Client: Which surface of the target does this binder cover? The target is a RidA family protein from a Candidatus Lokiarchaeota archaeon, and the binder is a 92-residue minibinder.

Target sequence: MKEVINPGTPVAGPYSPGIKIGKNIYISGQGWAEESSDISKQTYQTLNNIKKIINSAGGKVSHIVATTVYLKNIEDFDKMNSTYQRFFEDNGVTKGFPARSTVEVSNLPKAAMLIEIDATAILKQ

Starting binder: QLDYEEDPDLDESIRNILNEQLELIEEAENPDDYFKVLVLGKDEDGVIYRWFGYDDGFDPEKTVEYLRNEYGVYNLRIFEFDPEERKLRRIR

In silico complex, binder last:
């Protein structure tokens, strides 16, 4: 019924990396806090972290129905957007992209983070 | 082809999870990109816990102790993925 999904990464608080209830998969905000990494690398690696959680829950990138993108700096929008599109295309999604909000935030949990992304996926019946 | 299928102690929900993971692995072009080890168990409310190890830094025995002590998870099982045979084998 309810399943707690952990892709083997440390968690920084009282949350689960993923929660699966039936066909619904809820993915906690992911990031990539490597020092000196740029927005394009962080976007791709963050989405890849989301993919790992979805795969761990029995799903695929094509099952993602919604994302929220949290940017440290809104000026990164175009580079983030290009990389985001490339990630989905690399995973076989070339149209019908997830619903999305993109916002600028005052801070992210780690100083090196330029982006955080959460997601929701729904498996097919 | 699935060694866990002859394990009489596995319930249906655990078997379904293993079958799901094998289907994803069989579709993968690069099986080495998938997990190396999987720890599974249930708590007293029937919540399933899936912990995946993707590298050699993951310690499944410490993960078992963590899940038991922090979440009250029982019937903990450890499975290893063999990328050459594309099989899961129970090791605990």
């Amino acid at each position: 019924m309810k399943e707690v999904i952990n892709p083997g990464t440390p968690v920084a608080g009282p949350y689960s990396p993923g929660i699966k209830i039936g066909k619904n998969i809820y993915i906690s905000g992911q990031g990539w806090a490597e020092e000196s990494s740029d927005i394009s690398k962080q976007t791709y690696q963050t989405l890849n972290n989301i993919k790992k959680i979805i795969n761990s829950a029995g799903g695929k990138v094509s099952h993602i129905v919604a994302t929220t993108v949290y940017l440290k700096n809104i000026e990164d929008f175009d580079k983030m957007n290009s990389t985001y599109q490339r990630f989905f295309e690399d995973n076989g999604v070339t149209k019908g992209f997830p619903a999305r909000s993109t916002v600028e935030v005052s801070n992210l949990p780690k100083a090196a983070m330029l982006i955080e992304i959460d997601a929701t996926a729904i498996l097919k019946q | 082809q699935l060694d866990y299928e002859e394990d009489p102690d596995l319930d249906e929900s655990i078997r379904n999870i293993l079958n799901e993971q094998l289907e994803l692995i069989e579709e993968a072009e690069n099986p080495d990109d998938y997990f190396k080890v999987l720890v599974l168990g249930k708590d007293e409310d029937g919540v399933i816990y899936r912990w995946f190890g993707y590298d050699d830094g993951f310690d499944p025995e410490k993960t078992v102790e963590y899940l038991r002590n922090e979440y009250g998870v029982y019937n903990l099982r450890i499975f290893e993925f063999d990328p050459e045979e594309r099989k899961l084998r129970r090791i605990r």

Consultant: It covers the target's N-terminal stretch, Met1 to Gly8, and a neighbouring helix end and loop, Asn55 to Lys60. The binder's second strand pairs with the N-terminal stretch through backbone hydrogen bonds, while its first helix lies against the other patch and reaches target Lys20. Every structure and every shift in binding here is computed, with no measurement to confirm it.

Client: The first round is E20K. Binder Glu20, in the first helix, forms a salt bridge with target Lys20.

Consultant: Computed binding stays about level, so the parent sequence, meaning the best design so far, is unchanged. The new lysine finds no steady partner, and binder Gln21 loses its hydrogen bonds to the target backbone. The salt bridge appears dispensable here.

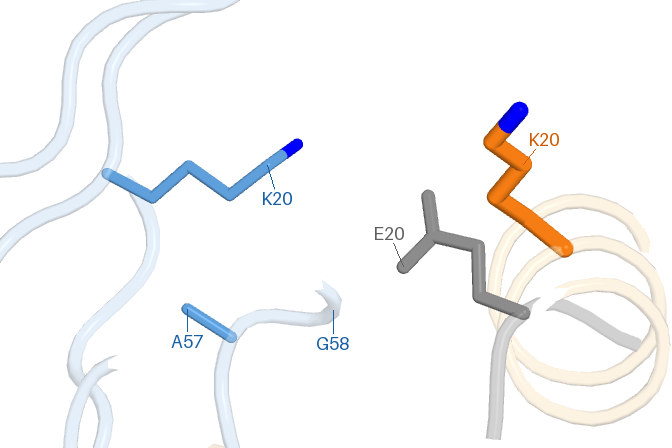
E20K near target Lys20, Ala57 and Gly58, with the old side chain gray, the new one orange and target residues blue. Dashes in these pictures mark polar contacts in a single prediction; the discussion ignores those that don't recur across predictions.

Client: What about I17L with Y54H? Helix residue Ile17 grazes target Glu3, while loop residue Tyr54 rests on target Pro7 and hydrogen-bonds to Ser56.

Consultant: The predicted effect is neutral, and neither is kept. Leu17 lies against target Met1 and Glu3, and His54 retains tyrosine's contacts while adding a hydrogen bond to the Pro7 backbone. The salt bridges to target Lys20 and Lys60 disappear, so gains and losses may cancel.

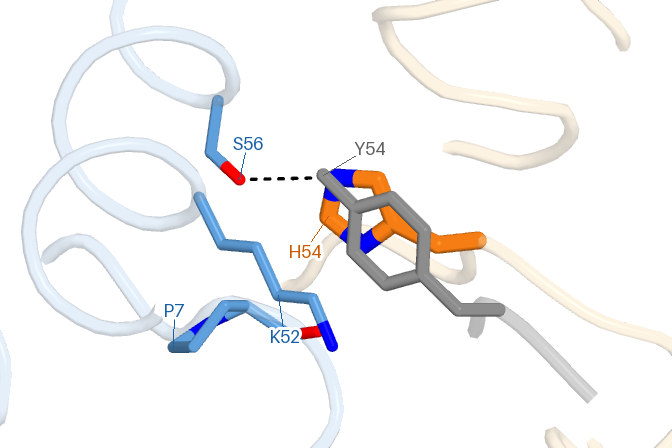
Y54H beside target Pro7, Lys52 and Ser56.

Client: And D3E? The binder's Asp3 sits in a loop with no lasting target contact.

Consultant: Computed binding goes up, and D3E enters the parent sequence. The glutamate carries the same charge on a longer side chain and also stays clear of the target, so the contacts do not explain the gain.

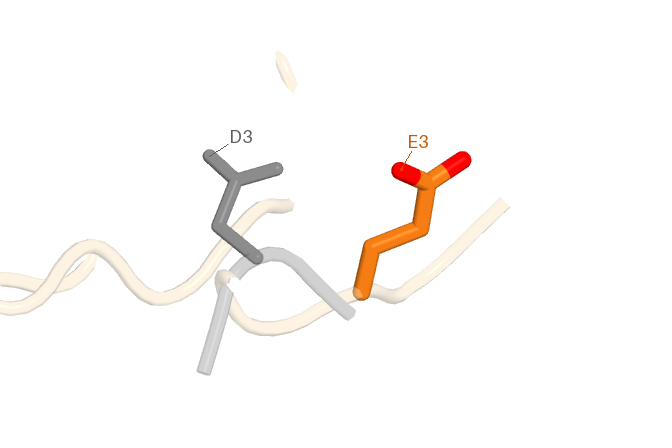
D3E, with the old binder laid onto the new pose and no target residue close enough to draw.

Client: Next is R50I, in the pairing strand. Arg50 makes a salt bridge with target Glu3, lies against Ile5 and Ala57, and hydrogen-bonds to the Ser56 backbone, though it sits near the like-charged Lys20. Its backbone pairs with Val4 and Asn6.

Consultant: The predicted effect is negative, so arginine stays. Ile50 holds only the backbone pairing. In this setting, the shorter, uncharged side chain seems to offer nothing in place of arginine's contacts.

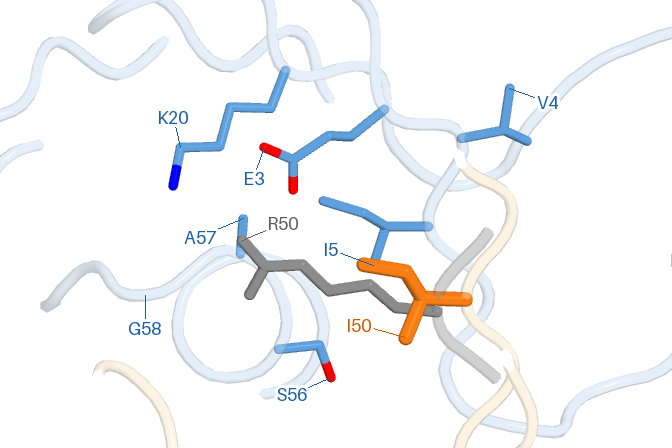
R50I among target Glu3, Ile5, Lys20, Ser56 and Ala57.

Client: Suppose E20K comes with I48L. Glu20 now touches target Gly58 as well as Lys20. Strand residue Ile48 rests on target Met1 and Glu3, and pairs its backbone with Lys2 and Val4.

Consultant: Computed binding goes down sharply, and both are dropped. No reliable bound arrangement emerges, so there are no new contacts to read. E20K alone was tolerated on the earlier parent sequence, which casts suspicion on I48L or the combination.

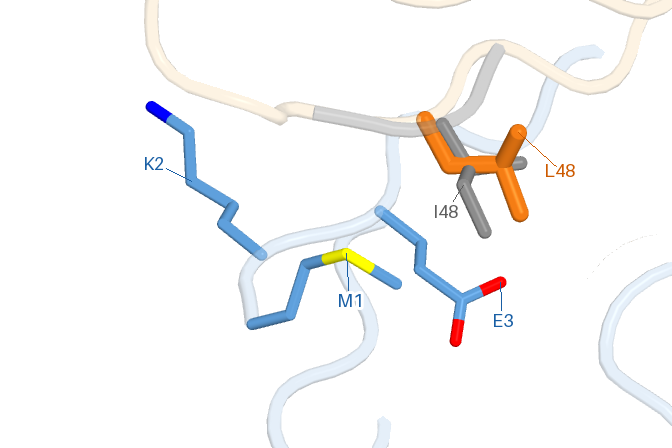
I48L beside target Met1, Lys2 and Glu3.

Client: Then how does I48L fare with Y49T? Ile48 has those same contacts, and its neighbour Tyr49 lies against target Val4.

Consultant: The predicted effect is strongly negative, and the pair is discarded. Thr49 still touches Val4, but Leu48 loses Met1 and the backbone pairing with Lys2. Isoleucine branches close to the backbone and favors strands more than leucine does, so this end of the pairing may loosen. Neither round isolates I48L, however.

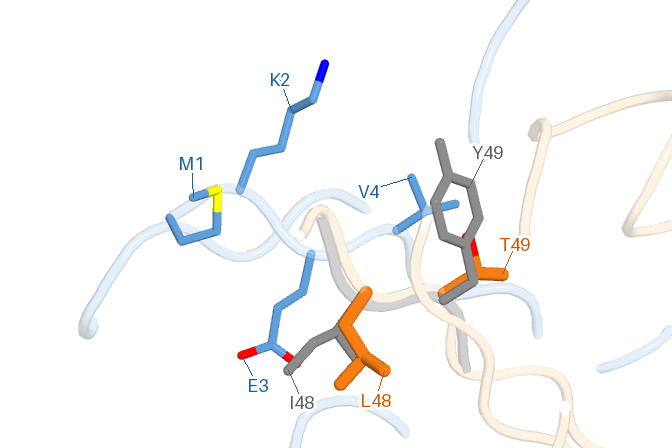
I48L and Y49T along target Met1 to Val4.

Client: What does A28Y do? Binder Ala28, in the loop after the first helix, has no steady hold on the target.

Consultant: It leaves computed binding much the same and is not kept. Tyr28 reaches target Asn55 and forms a hydrogen bond. An exposed bond like this may earn little, because both groups can bond with water instead.

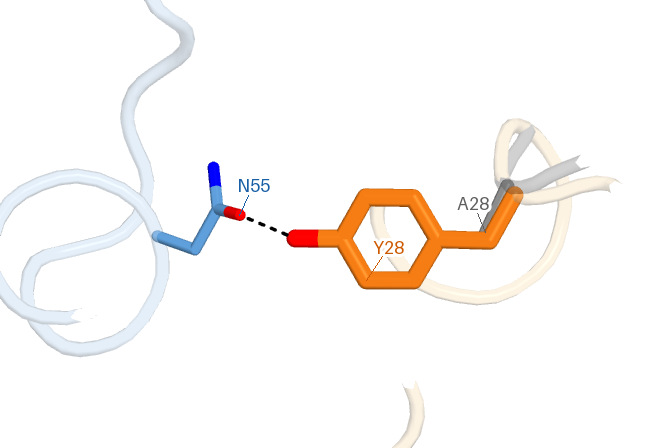
A28Y next to target Asn55.

Client: And Y34L, at another binder loop position without a stable target contact?

Consultant: Down goes computed binding, so Tyr34 remains. Leucine makes no steady contact either, but binder Leu24 loses target Asn55, and binder Glu27 loses its salt bridge with Lys60. The tyrosine may help position the first helix from within the binder.

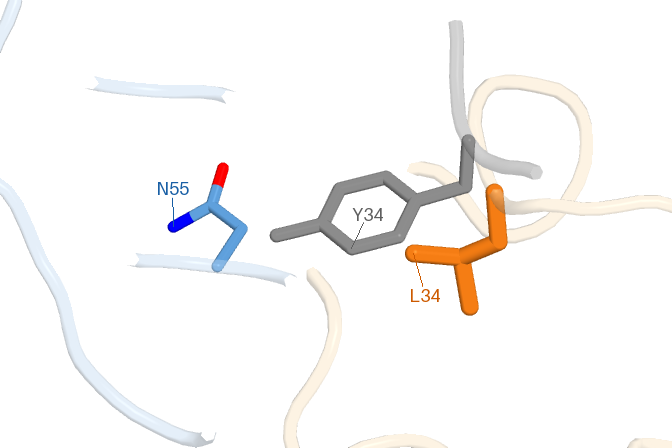
Y34L, with target Asn55 nearby.

Client: The next round is G46W. Gly46, in the pairing strand, only brushes target Met1 and Lys2.

Consultant: That has a large negative predicted effect and is set aside. The complex has no dependable modelled pose. Glycine permits backbone shapes and tight spacing that tryptophan does not, so the change may distort the start of the strand.

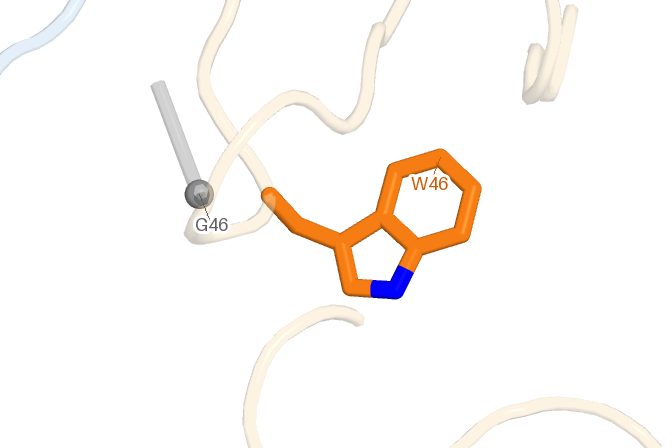
G46W, with the variant laid onto the earlier design's pose and no target residue close enough to draw.

Client: What about R50H? Arg50 still spans target Glu3, Ile5, Ser56 and Ala57.

Consultant: Computed binding goes down steeply, and arginine is retained. The binder's placement becomes too uncertain to describe. Histidine is shorter and mostly uncharged, so it probably cannot reproduce arginine's reach or salt bridge.

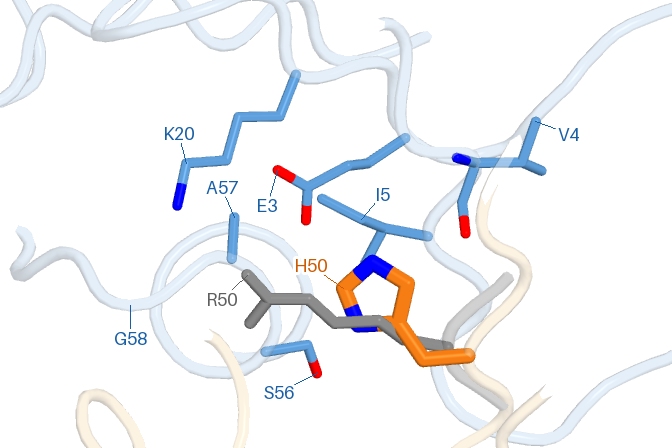
R50H among target Glu3, Ile5, Lys20, Ser56 and Ala57.

Client: Take V47N with W51Y, both in the pairing strand. Val47 rests on target Lys2, and Trp51 covers target Val4 and Asn6.

Consultant: Together their predicted effect is negative, and neither is adopted. Asn47 still touches Lys2 and adds a hydrogen bond to its backbone, while Tyr51 keeps Asn6 but loses Val4. Reduced nonpolar cover or asparagine's poorer fit to a strand could be responsible.

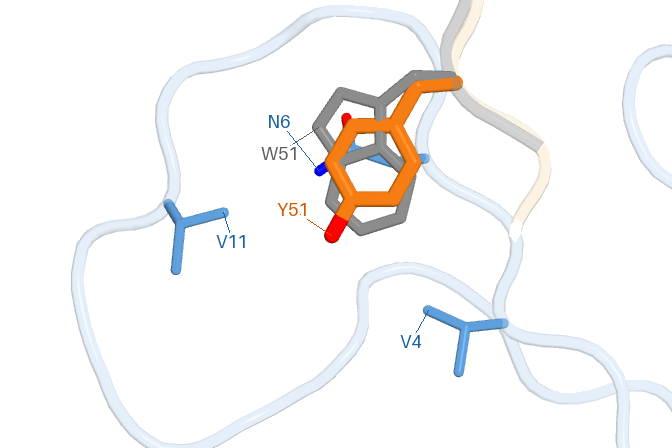
W51Y beside target Val4, Asn6 and Val11.

Client: How about A28F, again replacing the alanine that has no steady target contact?

Consultant: The predicted effect is positive, and Phe28 joins Glu3 in the parent sequence. Its ring settles against target Asn55. Since tyrosine brought no gain, the useful feature seems to be nonpolar contact without a hydroxyl to accommodate.

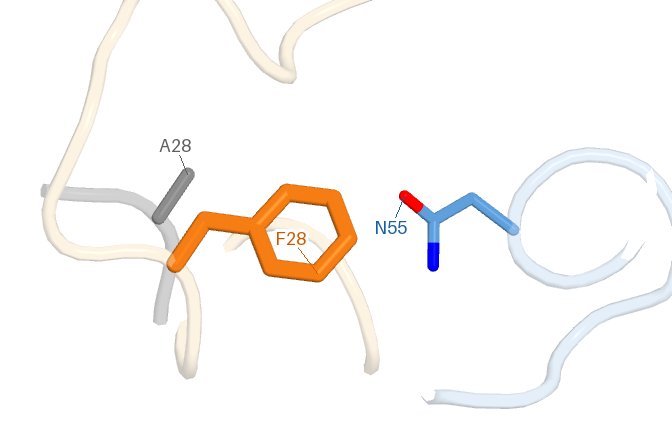
A28F next to target Asn55.

Client: And V47W, where the binder's valine lies against target Lys2?

Consultant: Computed binding goes far down, so valine stays. No trustworthy pose is found. As with G46W next door, a bulky ring may crowd this end of the strand.

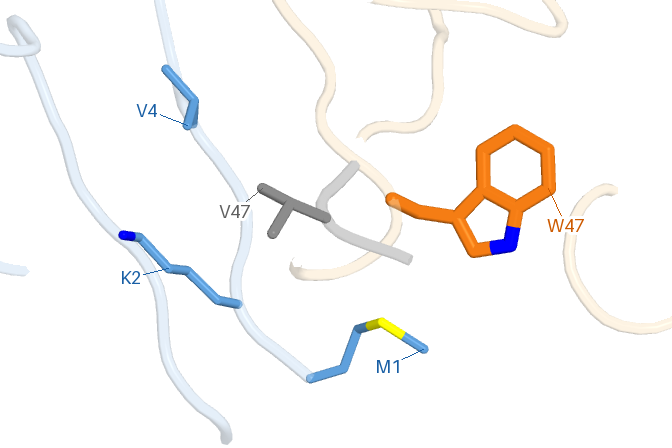
V47W near target Met1, Lys2 and Val4, with the variant laid onto the earlier design's pose.

Client: R50I comes up again, now with Phe28 present. Arg50 has its salt bridge to target Glu3 and its contacts with Ile5, Ser56 and Ala57.

Consultant: This time the predicted effect is heavily negative, and the change is rejected. Ile50 again keeps just the backbone bonds to Val4 and Asn6. Binder Ile17 gains contact with target Glu3, but that apparently cannot replace what arginine supplied.

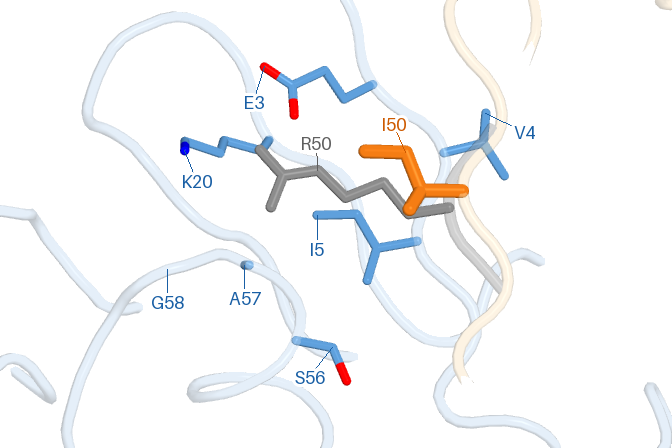
R50I among target Glu3, Val4, Ile5, Ser56 and Ala57.

Client: What happens with F28S, replacing the ring that rests on target Asn55?

Consultant: Computed binding goes down, and phenylalanine is kept. The small, polar serine holds no steady contact, which supports the idea that the ring's packing is useful.

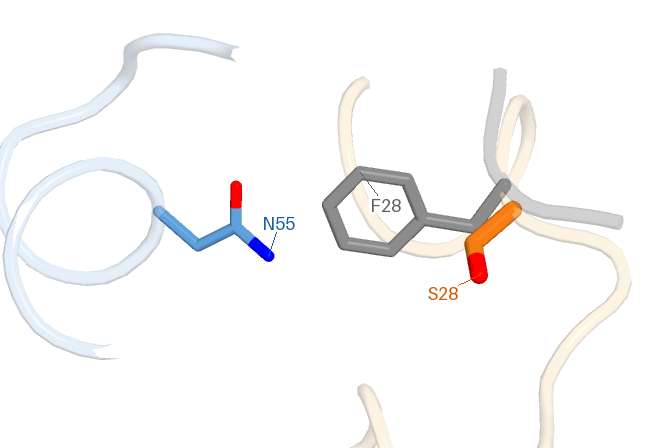
F28S next to target Asn55.

Client: Then D82L? Asp82 is in the binder's third strand, with no persistent target contact.

Consultant: The predicted effect is negative and large, so Asp82 stays. Leucine does not engage the target either. A salt bridge between binder Asp33 and target Lys51 disappears, but that hardly explains so large a drop. Losing the charge might disturb the binder's own structure.

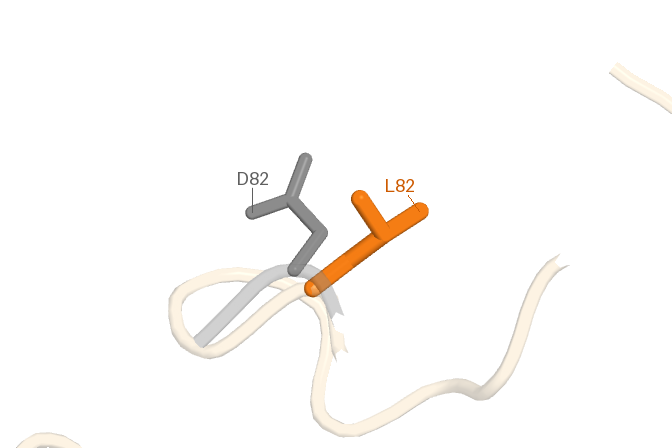
D82L, with no target residue close enough to draw.

Client: And L24Y? Leu24, in the first helix, nestles against target Asn55, Gly58 and Lys60.

Consultant: Computed binding goes down a long way, and leucine is retained. Tyr24 touches Gly58 and Leu123 but gives up Asn55 and Lys60. Binder Gln21 and Arg50 also lose hydrogen bonds to the target backbone. The longer ring probably fits this spot poorly and shifts its neighbours.

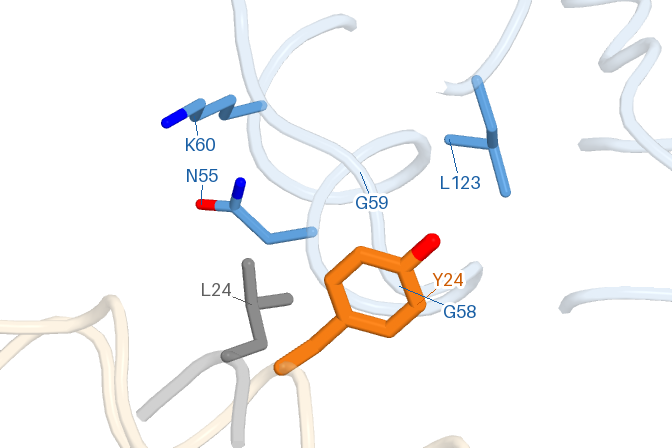
L24Y among target Asn55, Gly58, Lys60 and Leu123.

Client: What about S13A with R50I? Ser13, in the first helix, has no steady target contact, and Arg50 still bridges to target Glu3 and touches Ile5, Ser56 and Ala57.

Consultant: Computed binding goes up, and both enter the parent sequence. Ala13 just grazes target Glu3. Ile50 now packs against Glu3 and Ile5 while keeping its backbone pairing. Binder Phe52 also gains Ile5, and Tyr54 gains Lys52, although the Asp33 salt bridge is lost.

R50I alone lowered computed binding on this same parent sequence, so S13A alters how it plays out. Alanine favors helices and may let the helix and strand settle more snugly against the target. S13A is never tried alone, so we cannot say whether it needs Ile50.

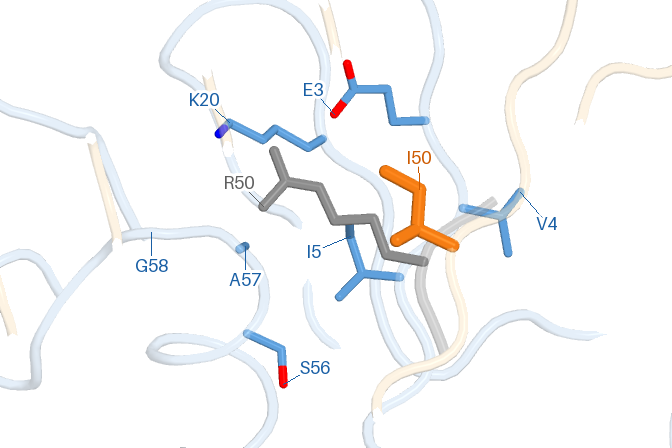
R50I among target Glu3, Val4, Ile5, Lys20 and Ser56.

Client: Which design comes out best overall?

Consultant: The one carrying D3E, S13A, A28F and R50I. Its computed binding is far above that of the starting binder, and its interface is predicted with confidence.

Final binder: QLEYEEDPDLDEAIRNILNEQLELIEEFENPDDYFKVLVLGKDEDGVIYIWFGYDDGFDPEKTVEYLRNEYGVYNLRIFEFDPEERKLRRIR

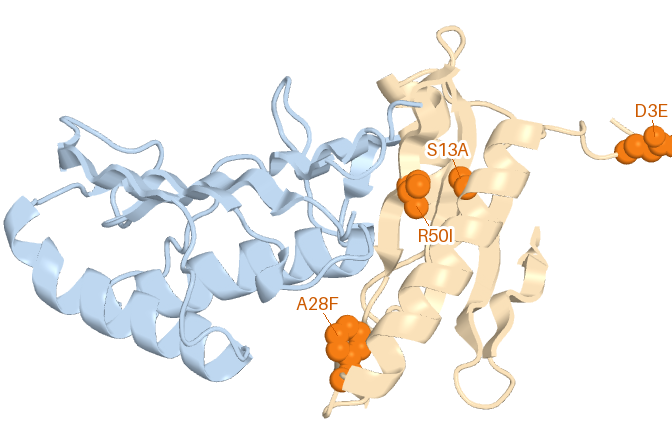
The whole final complex, with the target pale blue, the binder pale orange and side chains that differ from the start as orange spheres.

Client: So what does this target want from a binder?

Consultant: The predictions favor a strand whose backbone, at binder positions 48, 50 and 52, pairs with target Lys2, Val4, Asn6 and Gly8. They favor compact residues at its start, Gly46, Val47 and Ile48, and the aromatic Tyr49, Trp51 and Phe52 over the target's Val4 to Pro7, though those rings are not tested individually. Position 50 suits arginine's long, charged reach, or isoleucine's close packing when Ala13 accompanies it.

On the other patch, they favor a medium-sized aliphatic residue, Leu24, against target Asn55 to Lys60, and a nonpolar ring, Phe28, on Asn55. Binder Glu20 and Glu27 complement target Lys20 and Lys60, but those salt bridges seem less decisive.

The predictions argue against tryptophan at 46 or 47, tyrosine at 24, serine at 28, and histidine or an unaccompanied isoleucine at 50, and they suggest caution with leucine at 48. They also favor Glu3 in the binder and keeping Tyr34 and Asp82, even though none of these holds the target directly.